How does a small protein grip a surface made mostly of loops? This site on bacterial thioredoxin posed that problem by mixing greasy side chains with polar groups and exposed backbone, all of which must give up water when a partner arrives.

The thioredoxin target: MSHAIPKVTDAEFPGMVLGGGRPSVVDFWATWCAPCRQLDGILEEMARSYEGKISFYKVDVNESAGTASRYAVRSIPTLLFFDGGEVVDQAVGAISREDIEEKLRQLAAGG

The starting binder, a 90-residue miniprotein: DDHDADEIIDRLERLFDRLFRERGLDPPEEEQFRELFRDFRDAVHRKGAKKSEIREQLRNIAEFARFQLGDANEEVERLVDELYRRLFDD

Every structure and every change in binding here came from computation, and none was measured at the bench.

At the start, the binder faced the target with its second and third helices. From helix 2, E29 hydrogen-bonded to target S75, Q32 bonded to the backbone of target I76, and L36 lay against target W32. From helix 3, N60, F64 and F67 also met W32, while E63 bonded to target T31 and N62. All swaps were made in the binder, and each round was compared with the best design so far, which I'll call the reference.

## Round 1: E63V and F67Y

With E63V and F67Y both present, the binder's predicted hold on the target loosened. In the reference, E63 had made its hydrogen bonds, and F67 had rested against target W32, V61, R74 and S75. Valine has no polar side chain to offer, and tyrosine adds a hydroxyl to a largely greasy contact. Either could have hurt, but the variant could not be placed reliably, so we can't say what replaced those contacts.

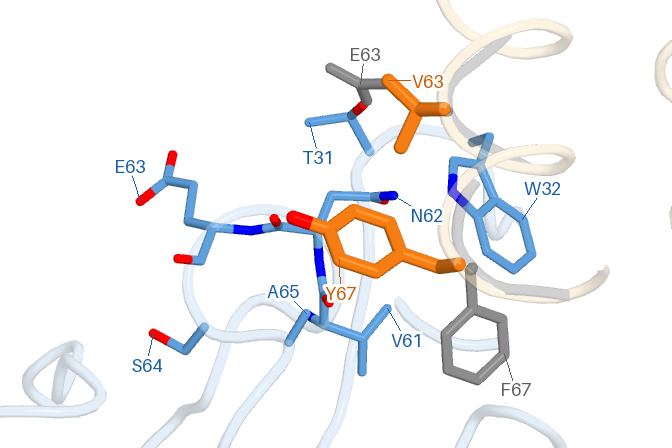
E63V and F67Y laid onto the earlier pose near target T31, W32, V61 and N62, with old side chains gray, new ones orange and target residues blue. Throughout, dashed lines are the polar contacts of just the one model drawn; some don't hold up in repeat predictions, and the text doesn't count them.

## Round 2: E74A

For E74A, the computed binding moved in neither direction to speak of. Binder position 74, on helix 4, had no lasting contact with the target as either glutamate or alanine, which would explain why its charge was dispensable. The starting design remained the reference.

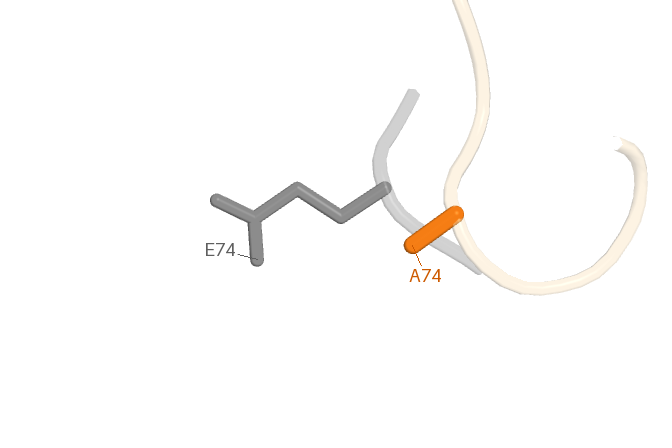
E74A, with no target residue close enough to be drawn.

## Round 3: F67I

My reading of the prediction was that F67I weakened binding greatly. This time the phenylalanine was changed alone, and no trustworthy pose emerged. Isoleucine is hydrophobic too, but it is shorter and branches near the backbone. I infer that spanning target W32, V61 and the loop around R74 took the reach and flat shape of the ring.

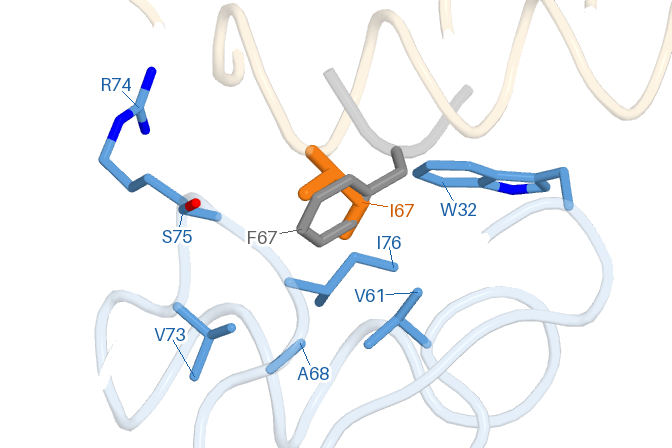
F67I among target W32, V61, V73, R74, S75 and I76.

## Round 4: E29M

E29M seemed to enhance predicted affinity by a large margin. The glutamate on helix 2 had touched and hydrogen-bonded to target S75. Methionine gave up that bond but lay against W32, S75 and I76 together, and binder Q32 gained a contact with target P35. A flexible, nonpolar chain plausibly suited this spot because it could cover greasy surface without burying a charge.

This design became the reference. In it, binder F67 met target W32, V61, V73, R74 and I76, and binder Q68 bonded to the backbone of R74.

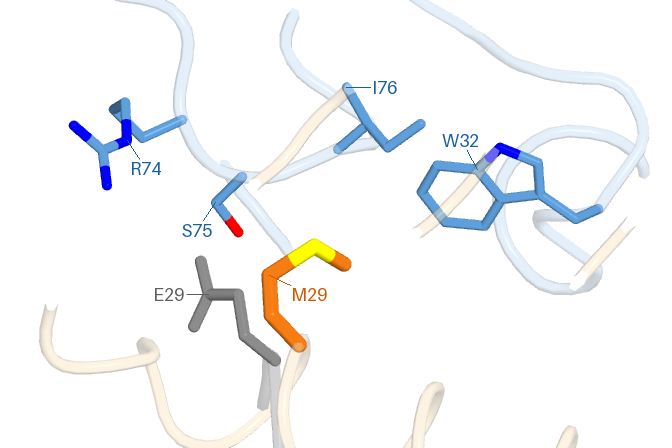
E29M beside target W32, R74, S75 and I76.

## Round 5: D26N and F67L

On this prediction, D26N with F67L made binding much weaker. Binder D26, in a loop, had only grazed target S75, whereas F67 had sat in the middle of the site. The variant's placement was too uncertain to read. Leucine's smaller, nonaromatic side chain is my main suspect, given round 3, though the lost charge at 26 was not tested separately.

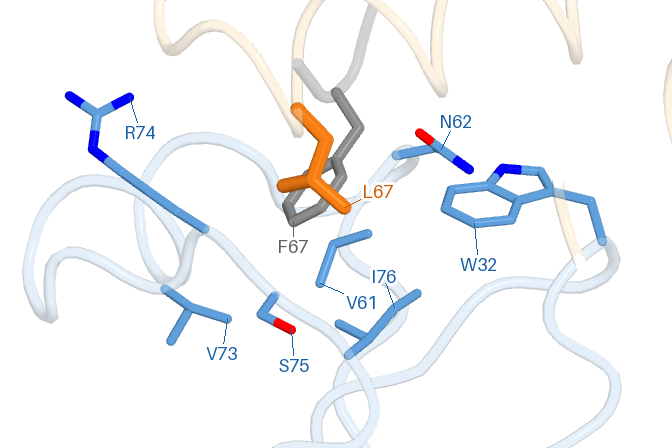
F67L among target W32, V61, V73, R74 and I76.

## Round 6: F64Q and R66S

F64Q with R66S probably impaired binding, as modelled. On helix 3, glutamine still touched target W32, and serine brushed target N62 as lightly as arginine had. Elsewhere, binder Q32 lost both P35 and its bond to the I76 backbone and met W32 instead, while F67 picked up S75. An amide may be a poorer neighbor for tryptophan than a phenyl ring is, but either swap could have caused the rearrangement.

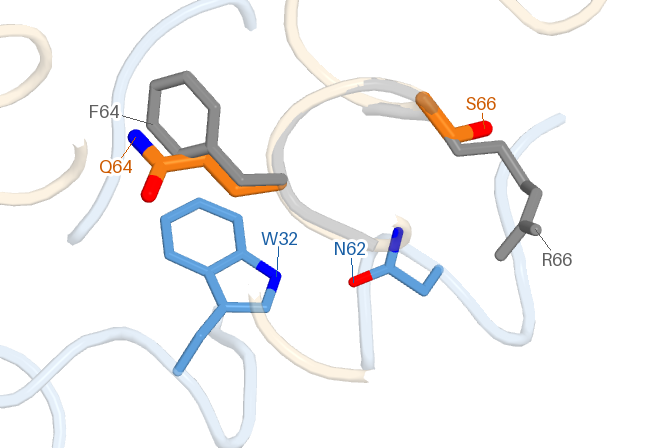
F64Q and R66S near target W32 and N62.

## Round 7: M29L and F64W

Once M29L and F64W were in place, the expected hold loosened sharply. Both original residues had leaned on target W32, with M29 also reaching S75 and I76, and the variant found no dependable pose. Both replacements were hydrophobic, so shape may have been the trouble: leucine is branched and less adaptable than methionine, and tryptophan is bulkier than phenylalanine.

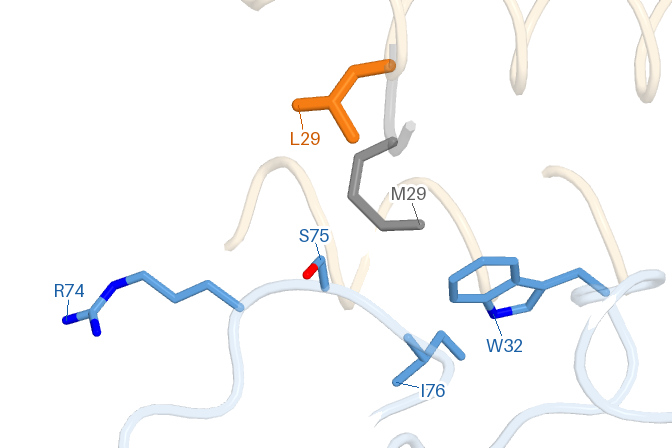
M29L beside target W32, R74, S75 and I76.

## Round 8: M29Q and L36I

For M29Q with L36I, the direction of predicted binding was steeply downward. Isoleucine at 36 kept the contact with target W32. Glutamine at 29, however, merely skimmed R74 and S75, giving up methionine's contacts with W32 and I76, and binder Q32 lost P35. Glutamine is about as long as methionine, so this pointed toward a need for nonpolar character at 29, although L36I may have contributed.

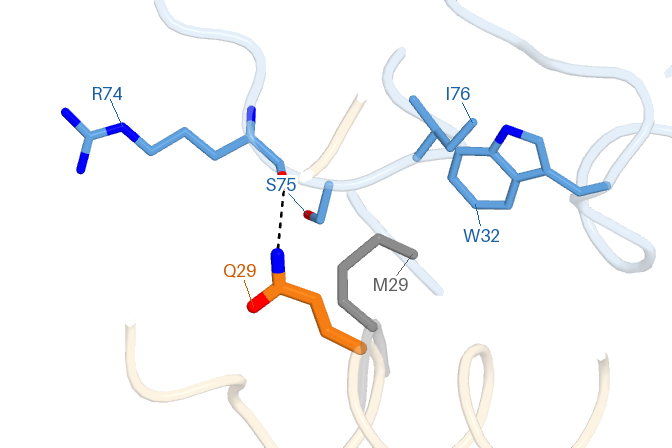
M29Q near target W32, R74, S75 and I76.

## Round 9: N60Q and F64N

Judging from the model, I'd say N60Q with F64N weakened binding. Both helix 3 positions still touched target W32, but binder Q68 lost its hydrogen bond to the R74 backbone. A small amide at 64 would cover less of the tryptophan than a ring did, which is one possible cause, and the longer chain at 60 is another.

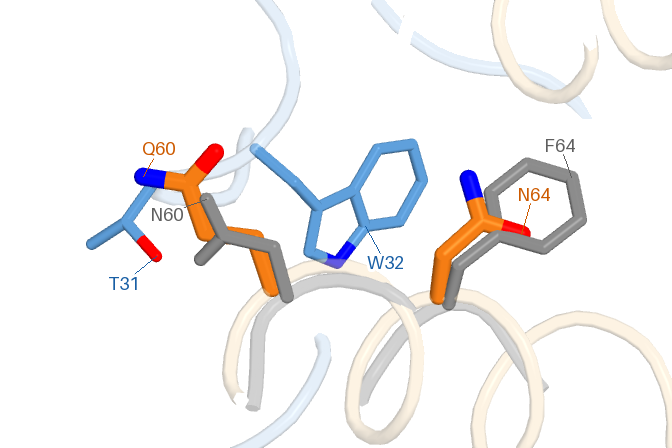
N60Q and F64N near target T31 and W32.

## Round 10: F67W and Q68E

F67W with Q68E appeared to diminish computed affinity severely. The larger ring kept target W32, V61, V73 and R74 and reached target A68, but it left I76. Glutamate at binder position 68 lost the backbone bond to R74, perhaps because it cannot donate a hydrogen as glutamine can. Binder M29 also lost S75, while Q32 gained W32 and C33. The new contacts evidently did not compensate, and I suspect the ring was oversized.

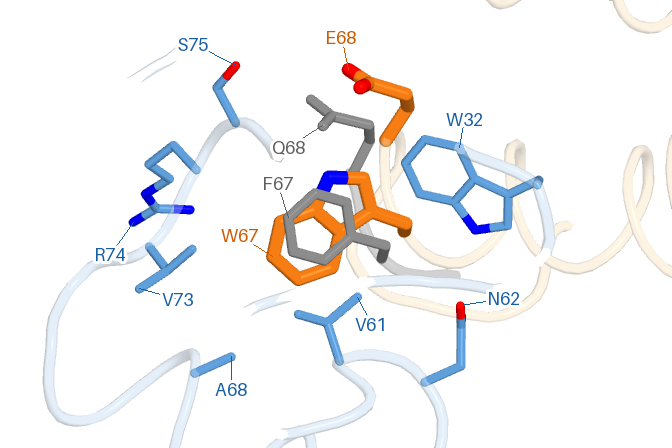
F67W and Q68E near target W32, V61, A68, V73, R74 and S75.

## Round 11: L36M

By this calculation, L36M left binding about the same. Methionine lay against target W32 from helix 2 just as leucine had, and binder F67 added a contact with S75. Position 36 apparently accepted either of these similarly sized nonpolar chains. The swap was not kept, and the E29M design stayed the reference.

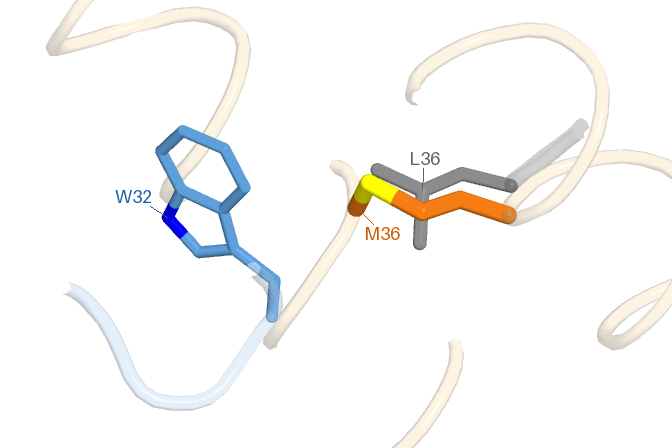
L36M against target W32.

## Round 12: R23F and N60V

R23F with N60V likely impaired binding, according to the prediction. Binder R23, on helix 1, had sat close to the like-charged target R74, and phenylalanine removed that pairing without making a stable contact of its own. Valine at 60 still touched W32. Relieving repulsion should ordinarily help, so the contacts did not explain this loss.

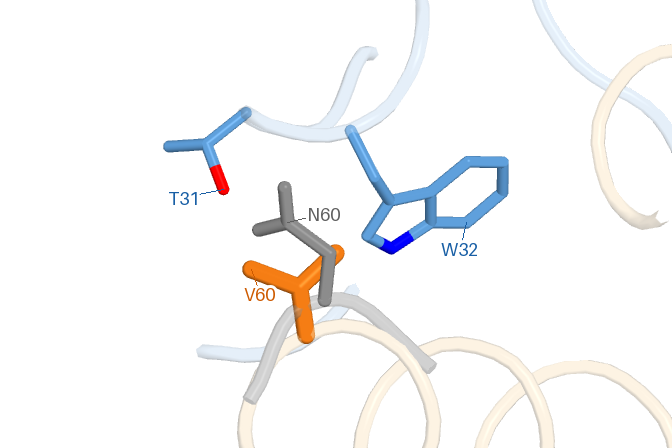
N60V near target T31 and W32.

## Round 13: R23Y and F64Q

Given R23Y and F64Q together, the modelled grip slackened. Tyrosine likewise ended the charge pairing with target R74 and found no regular partner, while glutamine at 64 stayed against W32. F64Q had now lost ground with two different companions, which strengthened the suspicion that the phenyl ring mattered.

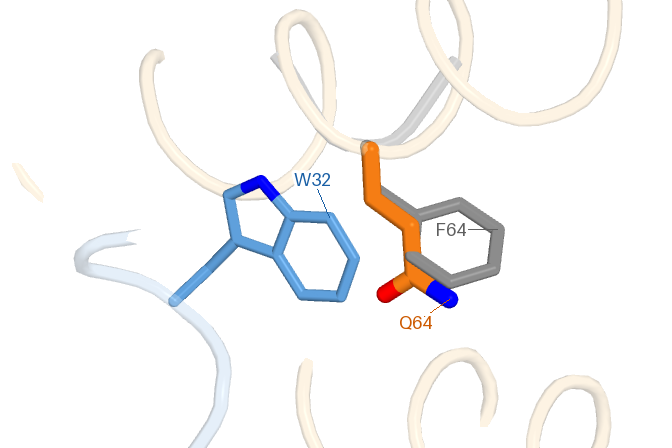
F64Q against target W32.

## Round 14: N60H and E63D

With N60H and E63D, predicted binding moved upward. Histidine touched target W32 as asparagine had, and aspartate kept glutamate's contact with target N62, including a hydrogen bond involving the backbone. The partners were unchanged, so any explanation is tentative. A flat imidazole might fit the tryptophan better, or the shorter acid might sit more neatly by N62. Both swaps went into the new reference.

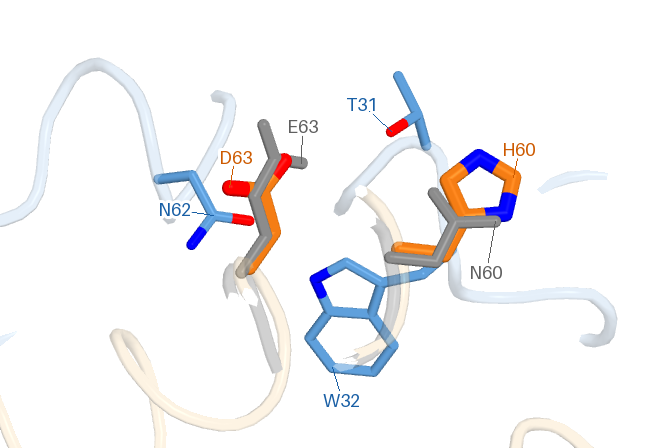
N60H and E63D near target T31, W32 and N62.

## Round 15: F64H

My conclusion from the computation was that F64H weakened binding. Histidine still met target W32, and binder H60 gained T31, but F67 lost I76 and binder R23 came near target R74, positive against positive. Here position 64 was changed alone, and keeping an aromatic ring was not enough. Histidine is smaller and more polar than phenylalanine, and so presumably covered the tryptophan less well.

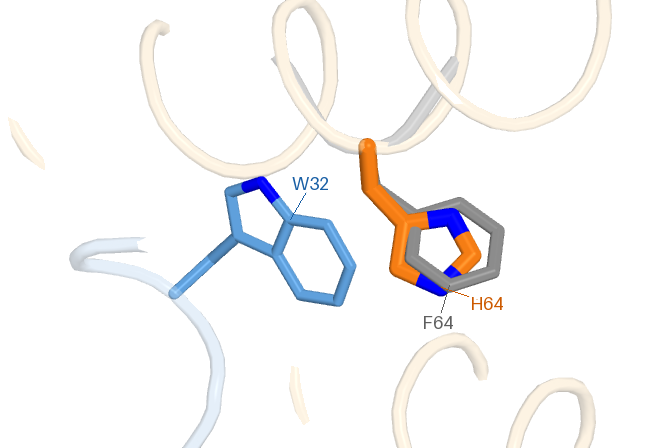
F64H against target W32.

## Round 16: L25V and P28D

L25V with P28D seemed to raise the expected affinity. Binder position 25, in a loop, had no persistent target contact before or after. At the start of helix 2, aspartate just reached target G93, where proline had made no regular contact. So light a touch hardly explains the gain, though an acid can stabilize a helix's first turn and may have helped position nearby M29. Both swaps were carried into the reference.

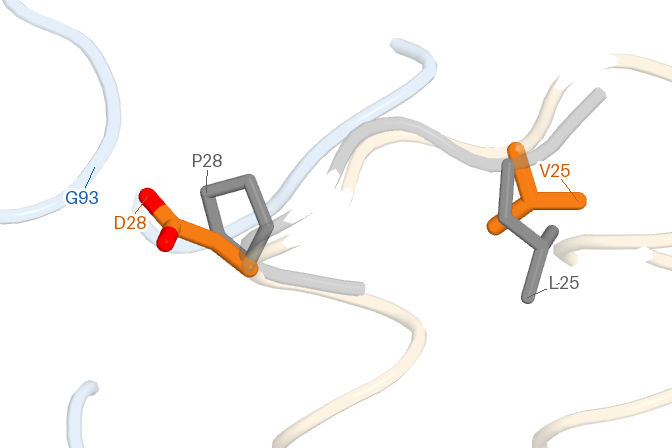
L25V and P28D, with target G93.

## Round 17: R23L and F64H

On this prediction, R23L with F64H left binding far weaker. Neither arginine nor leucine at 23 held a contact with the target in this background, and histidine at 64 still touched W32. The drop exceeded that for F64H alone, but the reference had changed too, so we can't assign the difference to R23L.

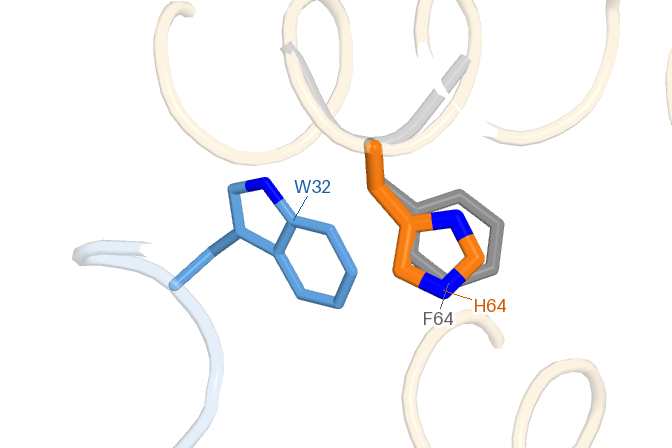
F64H beside target W32.

## Round 18: D4P and F64H

D4P with F64H probably did heavy damage to binding, by the model's account. Position 4, on helix 1, stayed away from the target, and H64 again rested against W32. Proline might have disturbed the helix on top of histidine's apparent cost, but the contacts did not account for the size of the fall.

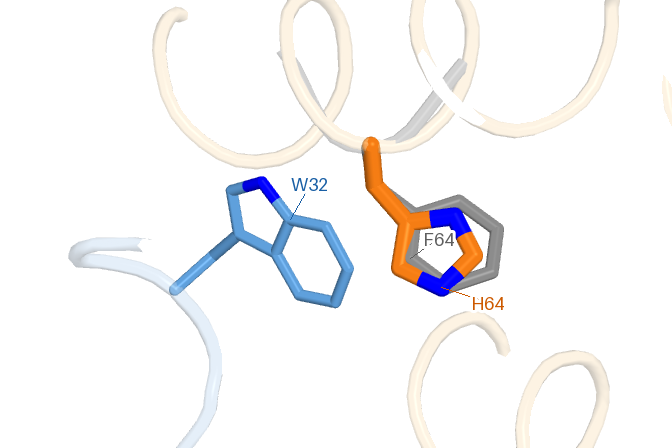
F64H next to target W32.

## What this target wants

The best design came from round 16 and carried L25V, P28D, E29M, N60H and E63D. Its interface was confidently modelled, and its predicted binding was far better than the start's.

The final binder: DDHDADEIIDRLERLFDRLFRERGVDPDMEEQFRELFRDFRDAVHRKGAKKSEIREQLRHIADFARFQLGDANEEVERLVDELYRRLFDD

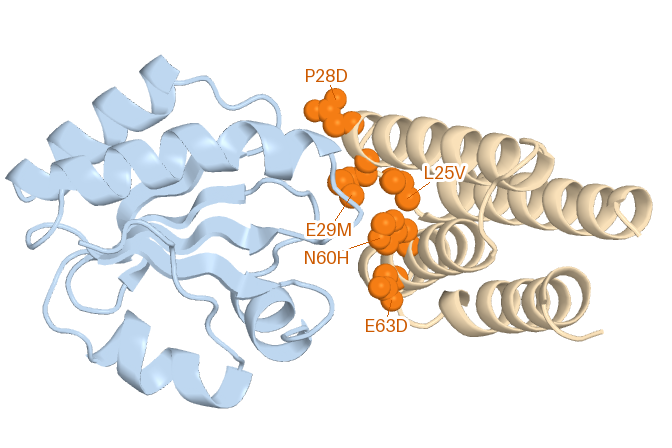
The final complex, with the target pale blue, the binder pale orange and side chains that differ from the start as orange spheres.

The predictions favored surrounding target W32 with binder positions 29, 36, 60, 64 and 67. At 29 they favored flexible, nonpolar methionine, which also reached S75 and I76 and gave the largest gain. At 64 and 67 they favored phenylalanine, with F67 bridging to target V61, V73, R74 and I76. Position 36 took leucine or methionine.

Around that core, the favored design kept polar side chains: binder D26 bonded to target S75, Q32 to the I76 backbone beside P35, and D63 sat against N62. H60 with D63, and V25 with D28, earned their places only as pairs.

What the predictions disfavored was a polar residue at 29 or any tested replacement of either phenylalanine, whether smaller, larger or more polar, although most of those swaps came with a companion. On this computed evidence, the site called for nonpolar side chains of the right size and shape around its tryptophan, with hydrogen bonds at the rim.